User: The target is bacterial formaldehyde-activating enzyme, and the binder is a nanobody. Where do they meet?

Target sequence: MYIGEAFVGSGPNAAHINVFIGPKDGPVGTAIASSVAAPRMGYIPFMVIHKPNVPVKPATLFSAKADLRGDTHSNMTWGPAQAGIAKAVYECTQESVLPREAEDNWAIIAGVWVNWEADDADLIYSHNHEAMRLAITRAMNHLPSKEEIKAANDDPGNPFYTPKLE

Starting nanobody: EVQVVESGGGLVQPGGSLRLSCAASGFPRGFSMVTIGWYRQAPGNQHERVAIIYVSGSTYYPDSVKGRFTISRDNAKNTGYLQMNSLKSEDTAVYYCATEETYTGPGGPAYWGQGTQVTVSS

Predicted complex (target, then binder):
Amino acid sequence: MYIGEAFVGSGPNAAHINVFIGPKDGPVGTAIASSVAAPRMGYIPFMVIHKPNVPVKPATLFSAKADLRGDTHSNMTWGPAQAGIAKAVYECTQESVLPREAEDNWAIIAGVWVNWEADDADLIYSHNHEAMRLAITRAMNHLPSKEEIKAANDDPGNPFYTPKLE
Amino acid sequence: EVQVVESGGGLVQPGGSLRLSCAASGFPRGFSMVTIGWYRQAPGNQHERVAIIYVSGSTYYPDSVKGRFTISRDNAKNTGYLQMNSLKSEDTAVYYCATEETYTGPGGPAYWGQGTQVTVSS
């Protein structure tokens, strides 16, 4: 199982995606089947599509990380965020970031955060497209590297907190 | 320390072209790990995003400049570029290069240049 993470952009239209990638008959496939068969209260995960009746390959489950709030947030989530992810999955397959056998034999779970204040559909599309490409690429290349982790420990921080180092 | 410096602004006639440069250095993880954006501000207005180039090389343009402006980057030279063609009077503004090394929070790009003036006038 491959695991990746990416964050792209800033402000209310930023994208944050986690991915879990692997064979359909492994842990990823089991988790997809369980999520669809017994969805949690408040939201329903769905398969990512290019267009109606044309799901992406590898099969990709969209799992929203923020509860849906009203029409605008729901439309941003199901519309441009999904569309950006669909484009990224296709590109990673064509560019051999994902192996050829993955199309029919692997699956992806995408944990996708869309800010409740999101207000720019084209930017949501653009940011989620980039974030999904980065997340897949990093997963398949086992990134971050040990060197990257060491460097980040010396200069840590996240959007809400920067540790004070001695 | 991070430094961001724009250049290439000036006076140009409608229909003309300009190429802006953004020299950026001092990033802990290097320039190649940085998203580059071009922004503009006319007097009395808020900043308007006019182009983004991501780490992957993917790009974004709003409809107001799509087809006329082209963002690019040269990671070997730590430089981003904005090629502006078919310039109109409404493109008159101060143009800023702004950068994000990693996630910078809800406040927008973390590092901004001082700006370069572009004036489109007949």

Expert: Numbering sequentially along each chain, the binder's CDR2 lies against a target helix carrying Ser126, His127 and Glu130, while CDR3 meets the strand and loop from Phe7 to Gly11. All structures and outcomes here are model predictions, not measurements.

User: For the first step, is binding stronger or weaker with the binder change Y54T?

Expert: Weaker, by prediction. In CDR2, Tyr54 rests against target Val8, Ser126, His127 and Glu130, hydrogen-bonding to Ser126 and His127. Threonine is probably too short to fill that space, and no reliable pose emerges.

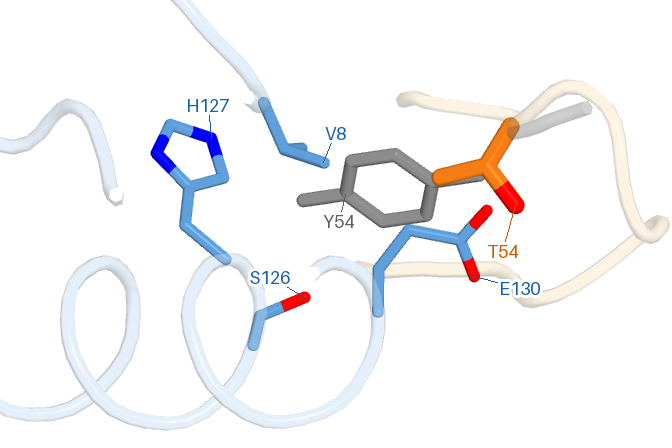
Y54T is shown with the old side chain gray, the new one orange, and target Val8, Ser126, His127 and Glu130 blue. Each close-up shows one of several predicted models, with close polar atoms joined by dashes; the description keeps to bonds found in a majority of the models.

User: Does S56R with S58G increase binding, decrease it or leave it unchanged?

Expert: Predicted binding decreases. In CDR2, Ser56 hydrogen-bonds to target Glu130, and Ser58 grazes the helix. The variant's placement is uncertain; arginine may crowd the site, or glycine may loosen the loop.

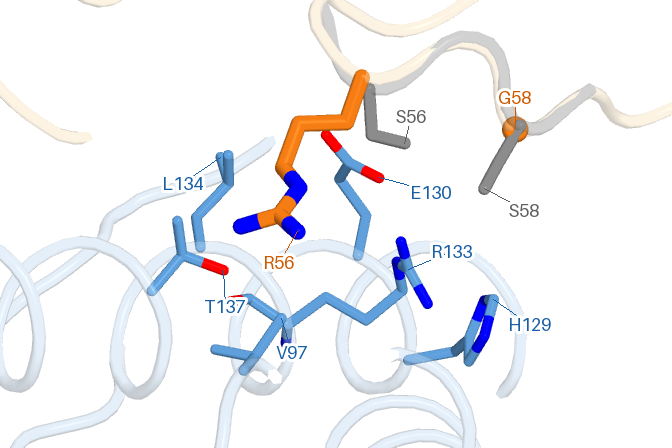
S56R and S58G are shown near target His129, Glu130 and Arg133.

User: If we swap in V55N and G105I, does the binder hold on differently?

Expert: Yes, it is predicted to lose hold. Binder Val55 only brushes target Glu130, but CDR3's Gly105 bonds backbone to backbone with target Gly11. Branched isoleucine might disrupt that pairing, though there is no dependable pose and neither change is isolated.

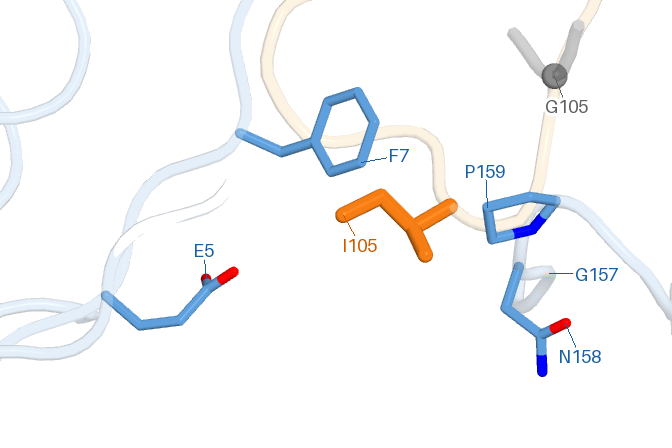
G105I is shown near target Phe7 and Pro159.

User: How would you characterise the outcome of Y54F?

Expert: Impaired binding is predicted, with no settled pose. Phenylalanine keeps the ring but lacks the hydroxyl, suggesting that the hydrogen bonds to target Ser126 and His127 matter.

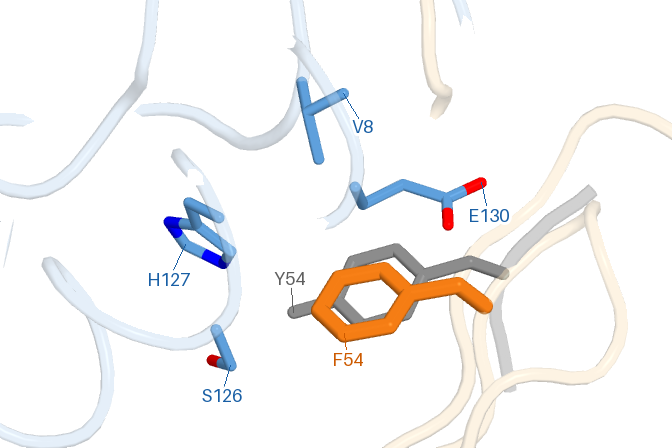
Y54F is shown with target Val8, Ser126, His127 and Glu130.

User: Would you expect P109K to help engagement?

Expert: Yes, it is expected to help, and it becomes the working design. This CDR3 position only skims target Ser10 before and after, so the benefit seems indirect. The pose shifts: binder Tyr54 gains a hydrogen bond to target His127's backbone, while binder Tyr60 leaves target Asp122, leans on Tyr125 and bonds to His129.

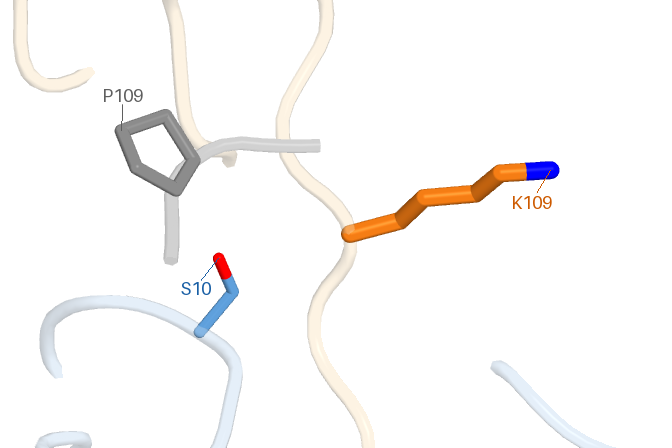
P109K is shown near target Ser10.

User: Is binding stronger or weaker with Y54A and Y103F?

Expert: Much weaker, as modelled, without a trustworthy pose. Alanine removes the ring and hydroxyl that engage the helix. Binder Tyr103 only grazes target Phe7 and Pro159, making Y54A the likelier cause, although the two are not separated.

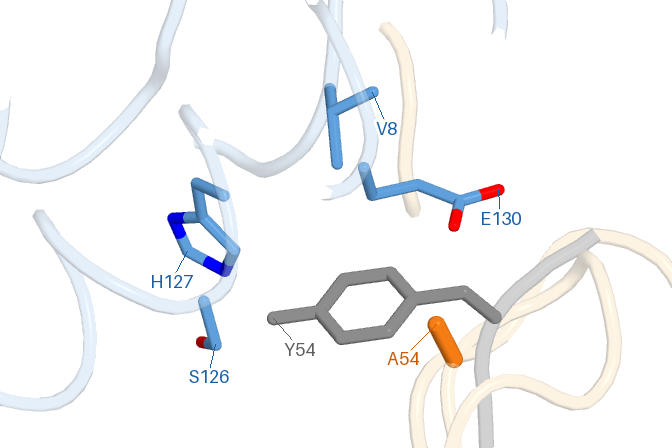
Y54A is shown with target Val8, Ser126, His127 and Glu130.

User: How would you classify the effect of G107N?

Expert: Predicted binding is about unchanged, and the change is not kept. CDR3's Gly107 lightly touches target Pro159 and Phe160, while asparagine finds no consistent partner. Binder Tyr54 loses its bond to target His127's backbone, apparently at little cost.

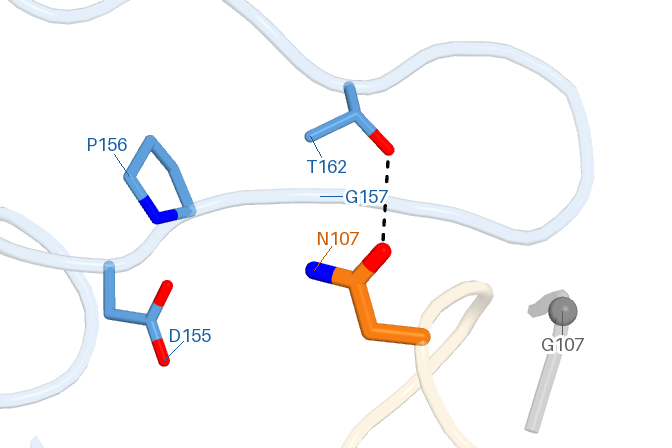
G107N is shown near target Asp155, Pro156, Gly157 and Thr162.

User: Does the binder hold on differently with G105K?

Expert: Yes, its predicted hold weakens. Binder Gly105 now just brushes target Phe7, yet the lysine variant cannot be placed reliably. That contact explains little; the loop may need glycine's small size or flexibility.

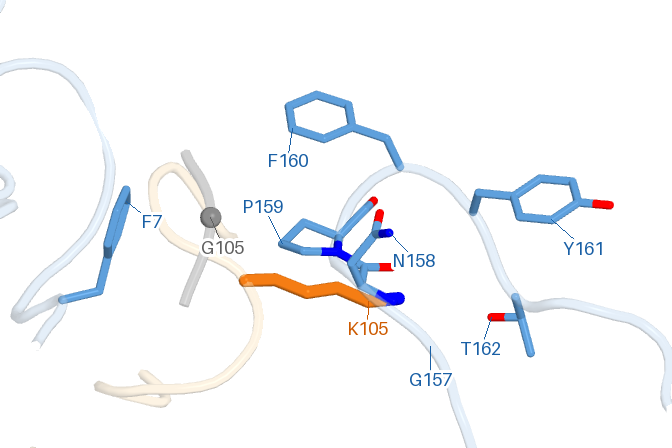
G105K is shown near target Phe7, Pro159 and Phe160.

User: Characterise the outcome of Y60H with T104G.

Expert: Improved binding is predicted, and both join the working design. In CDR2, His60 preserves tyrosine's contacts with target Tyr125, Ser126 and His129. In CDR3, Thr104 hardly reaches target Pro159, whereas Gly104's backbone hydrogen-bonds to target Gly9 and Ser10. Glycine may let the loop lie closer, but nearby contacts also rearrange, and neither change earns sole credit.

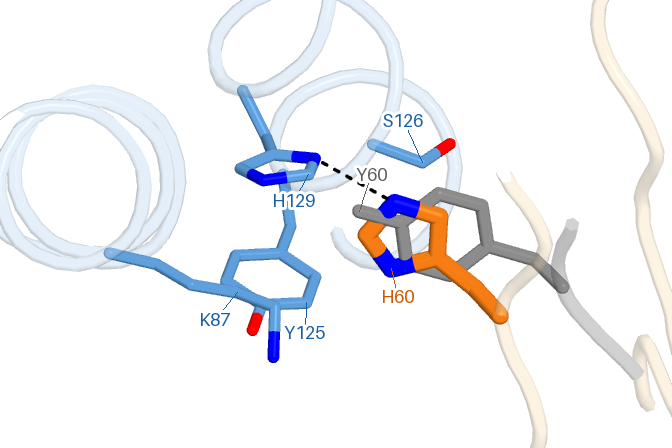
Y60H is shown with target Lys87, Tyr125, Ser126 and His129.

User: Should Y54N with E100I help engagement?

Expert: No, it is expected to hinder engagement greatly, and no clear pose forms. Asparagine probably cannot replace the ring against the helix. CDR3's Glu100 rests on target Gly9 and Ser10 and hydrogen-bonds to His127, a bond isoleucine's side chain cannot make. Either loss could matter.

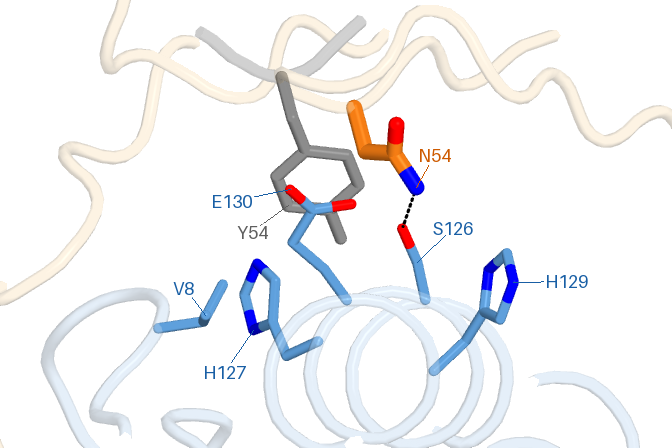
Y54N is shown with target Val8, Ser126, His127 and Glu130.

User: Is binding stronger or weaker with E100Y?

Expert: Far weaker, by prediction. Tyrosine merely grazes target Ser10, giving up glutamate's fit against the loop and its bond to target His127. A new contact between binder Pro106 and target Phe7 does not compensate. The slimmer acidic side chain seems better suited beside histidine.

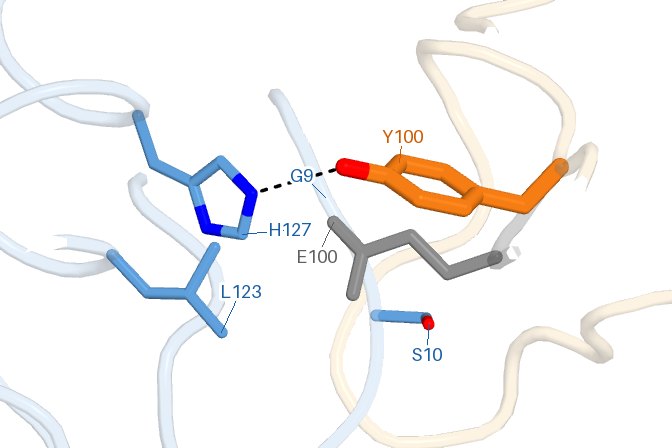
E100Y is shown with target Gly9, Ser10, Leu123 and His127.

User: Classify the effect of G104Y.

Expert: Computed binding decreases. Glycine's backbone bonds to target Gly9 and Ser10 disappear, and the pose shifts, with tyrosine against target Glu5, Arg138 and Pro144. The added packing apparently cannot repay the lost close approach.

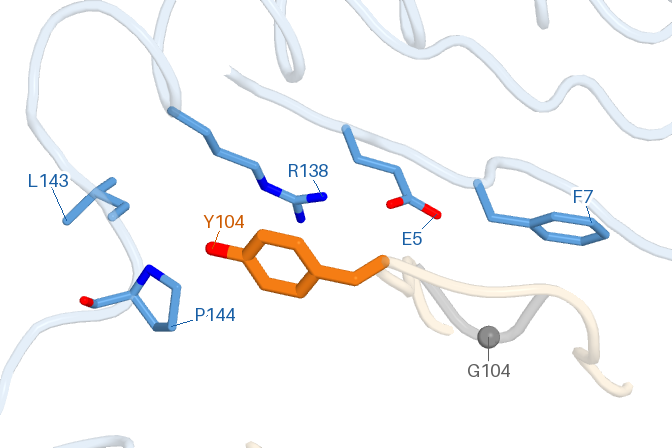
G104Y is shown with target Glu5, Arg138 and Pro144.

User: If we swap in Y54F and Y103V, does the hold differ?

Expert: Yes, the modelled hold is far weaker. Phe54 keeps the binder's packing against the same target residues but loses the hydrogen bonds to Ser126 and His127. Binder position 103 makes only glancing contact either way. Valine may contribute, but the earlier Y54F step points to the missing hydroxyl.

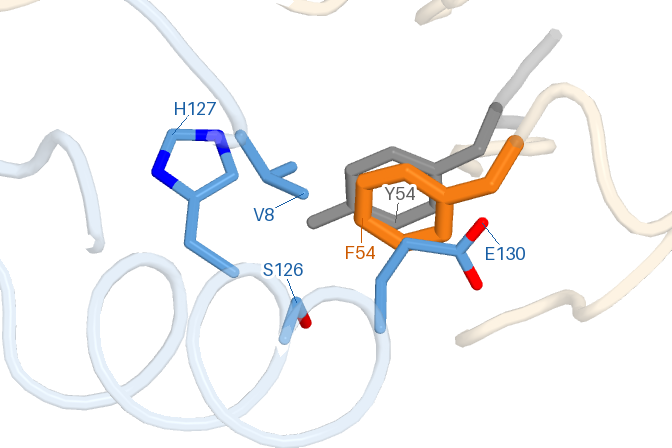
Y54F is shown with target Val8, Ser126, His127 and Glu130.

User: What is the binding outcome of R29K with S58T?

Expert: Predicted binding improves, and both enter the working design. CDR1's Arg29, initially salt-bridged to target Glu148, has no steady partner by now, and neither does lysine. Binder Thr58 hydrogen-bonds to target Glu130 just as serine does. These contacts do not explain the gain.

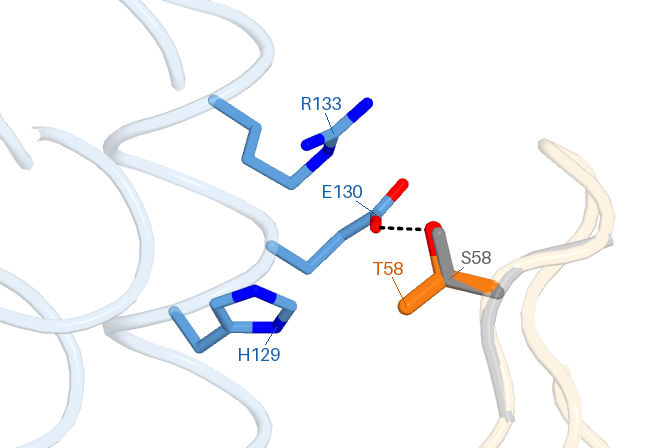
S58T is shown with target His129, Glu130 and Arg133.

User: Would you expect G104E to help?

Expert: No, it is predicted to hinder engagement severely. Glutamate loses glycine's backbone bond to target Gly9 and only skims Pro159. Framework Arg49 also trades its bonds to target Asp122 and Ser126 for a salt bridge with Asp120. As with tyrosine, a side chain here seems to obstruct backbone pairing.

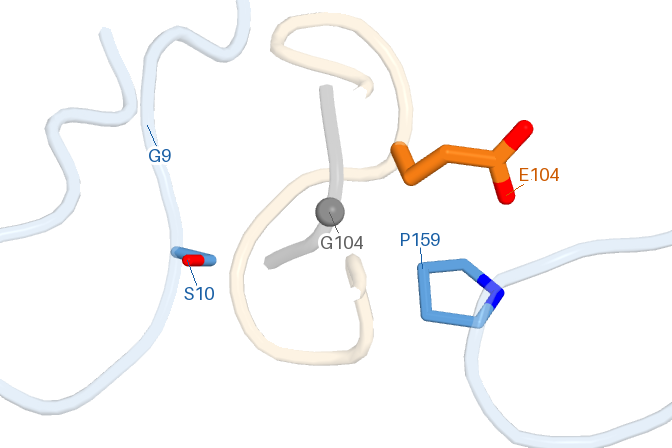
G104E is shown near target Gly9, Ser10 and Pro159.

User: Is binding stronger or weaker with S56T and H60Y?

Expert: Weaker, as computed. Binder Thr56 keeps the hydrogen bond to target Glu130 and adds packing there. Binder Tyr60 retains histidine's contacts except the one with target Lys87. That loss may matter, but the threonine could also be responsible.

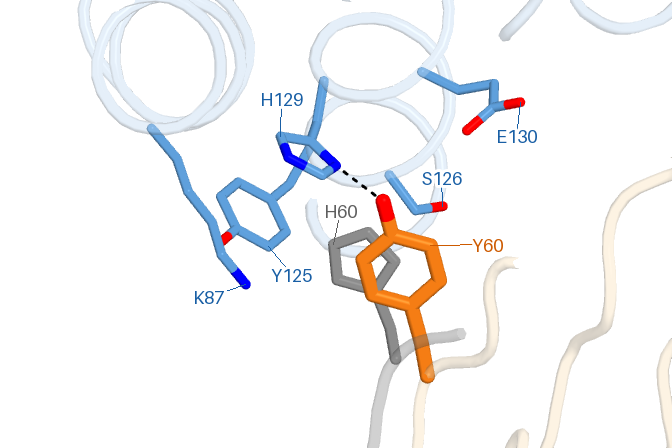
H60Y is shown with target Lys87, Tyr125, Ser126 and His129.

User: How would you classify P106Y with G108W?

Expert: Predicted binding is greatly decreased, with no credible pose. In CDR3, Pro106 nestles against target Trp113 and Phe160, and Gly108 pairs with target Gly11's backbone. Large aromatic side chains probably overcrowd or reshape this turn, though their separate effects are unknown.

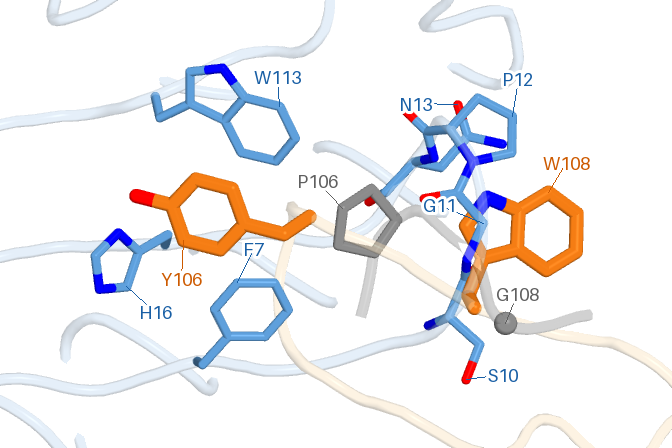
P106Y and G108W are shown near target Phe7, Gly11 and Trp113.

User: Does the binder hold on differently with T102S and G105R?

Expert: Yes, its predicted hold drops sharply. Binder Thr102 pairs with the backbone of target Gly9, and binder Gly105 with target Gly9 and Gly11. Their replacements make only faint contact. Arginine's bulk is a plausible cause, echoing G105K, but serine may share the blame.

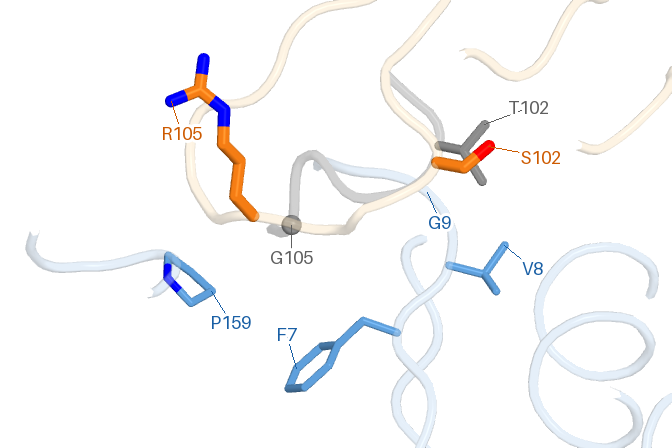
G105R and T102S are shown near target Phe7, Val8, Gly9 and Pro159.

User: Which design is best overall?

Expert: The one carrying R29K, S58T, Y60H, T104G and P109K. It is predicted to bind far better than the start, with a confidently modelled interface.

Final sequence: EVQVVESGGGLVQPGGSLRLSCAASGFPKGFSMVTIGWYRQAPGNQHERVAIIYVSGTTHYPDSVKGRFTISRDNAKNTGYLQMNSLKSEDTAVYYCATEETYGGPGGKAYWGQGTQVTVSS

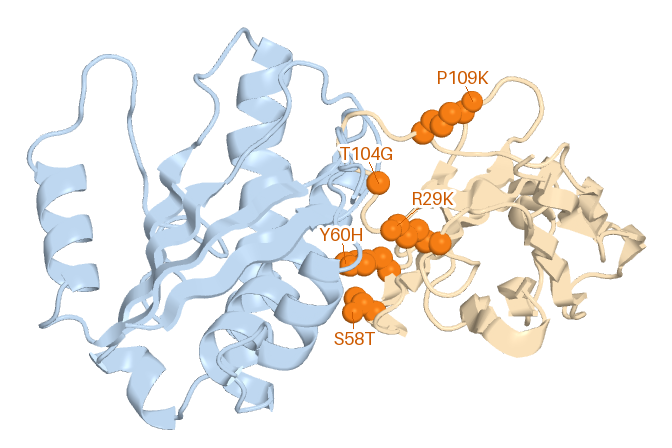
The whole final complex is shown with the target pale blue, the binder pale orange, and side chains that differ from the start as orange spheres.

User: What does this target want from a binder?

Expert: Along the target helix, the predictions favor side chains that hydrogen-bond as they fit. Binder position 54 wants tyrosine, with both ring and hydroxyl, and position 100 suits glutamate reaching target His127. The best design also sets Ser56 and Thr58 against target Glu130, His60 against target Lys87 and His129, and Arg49 against target Asp122 and Ser126, though none of those is tested alone. Lysine is favored over proline at binder position 109, probably indirectly.

Along the target's Gly9 to Gly11 loop, they favor close backbone pairing through binder Thr102, Gly104, Gly105 and Gly108, with Pro106 against the target's aromatic rings. They argue against replacing binder Tyr54, putting bulky hydrophobic residues at 100, or adding large side chains at those glycines, most clearly 104 and 105.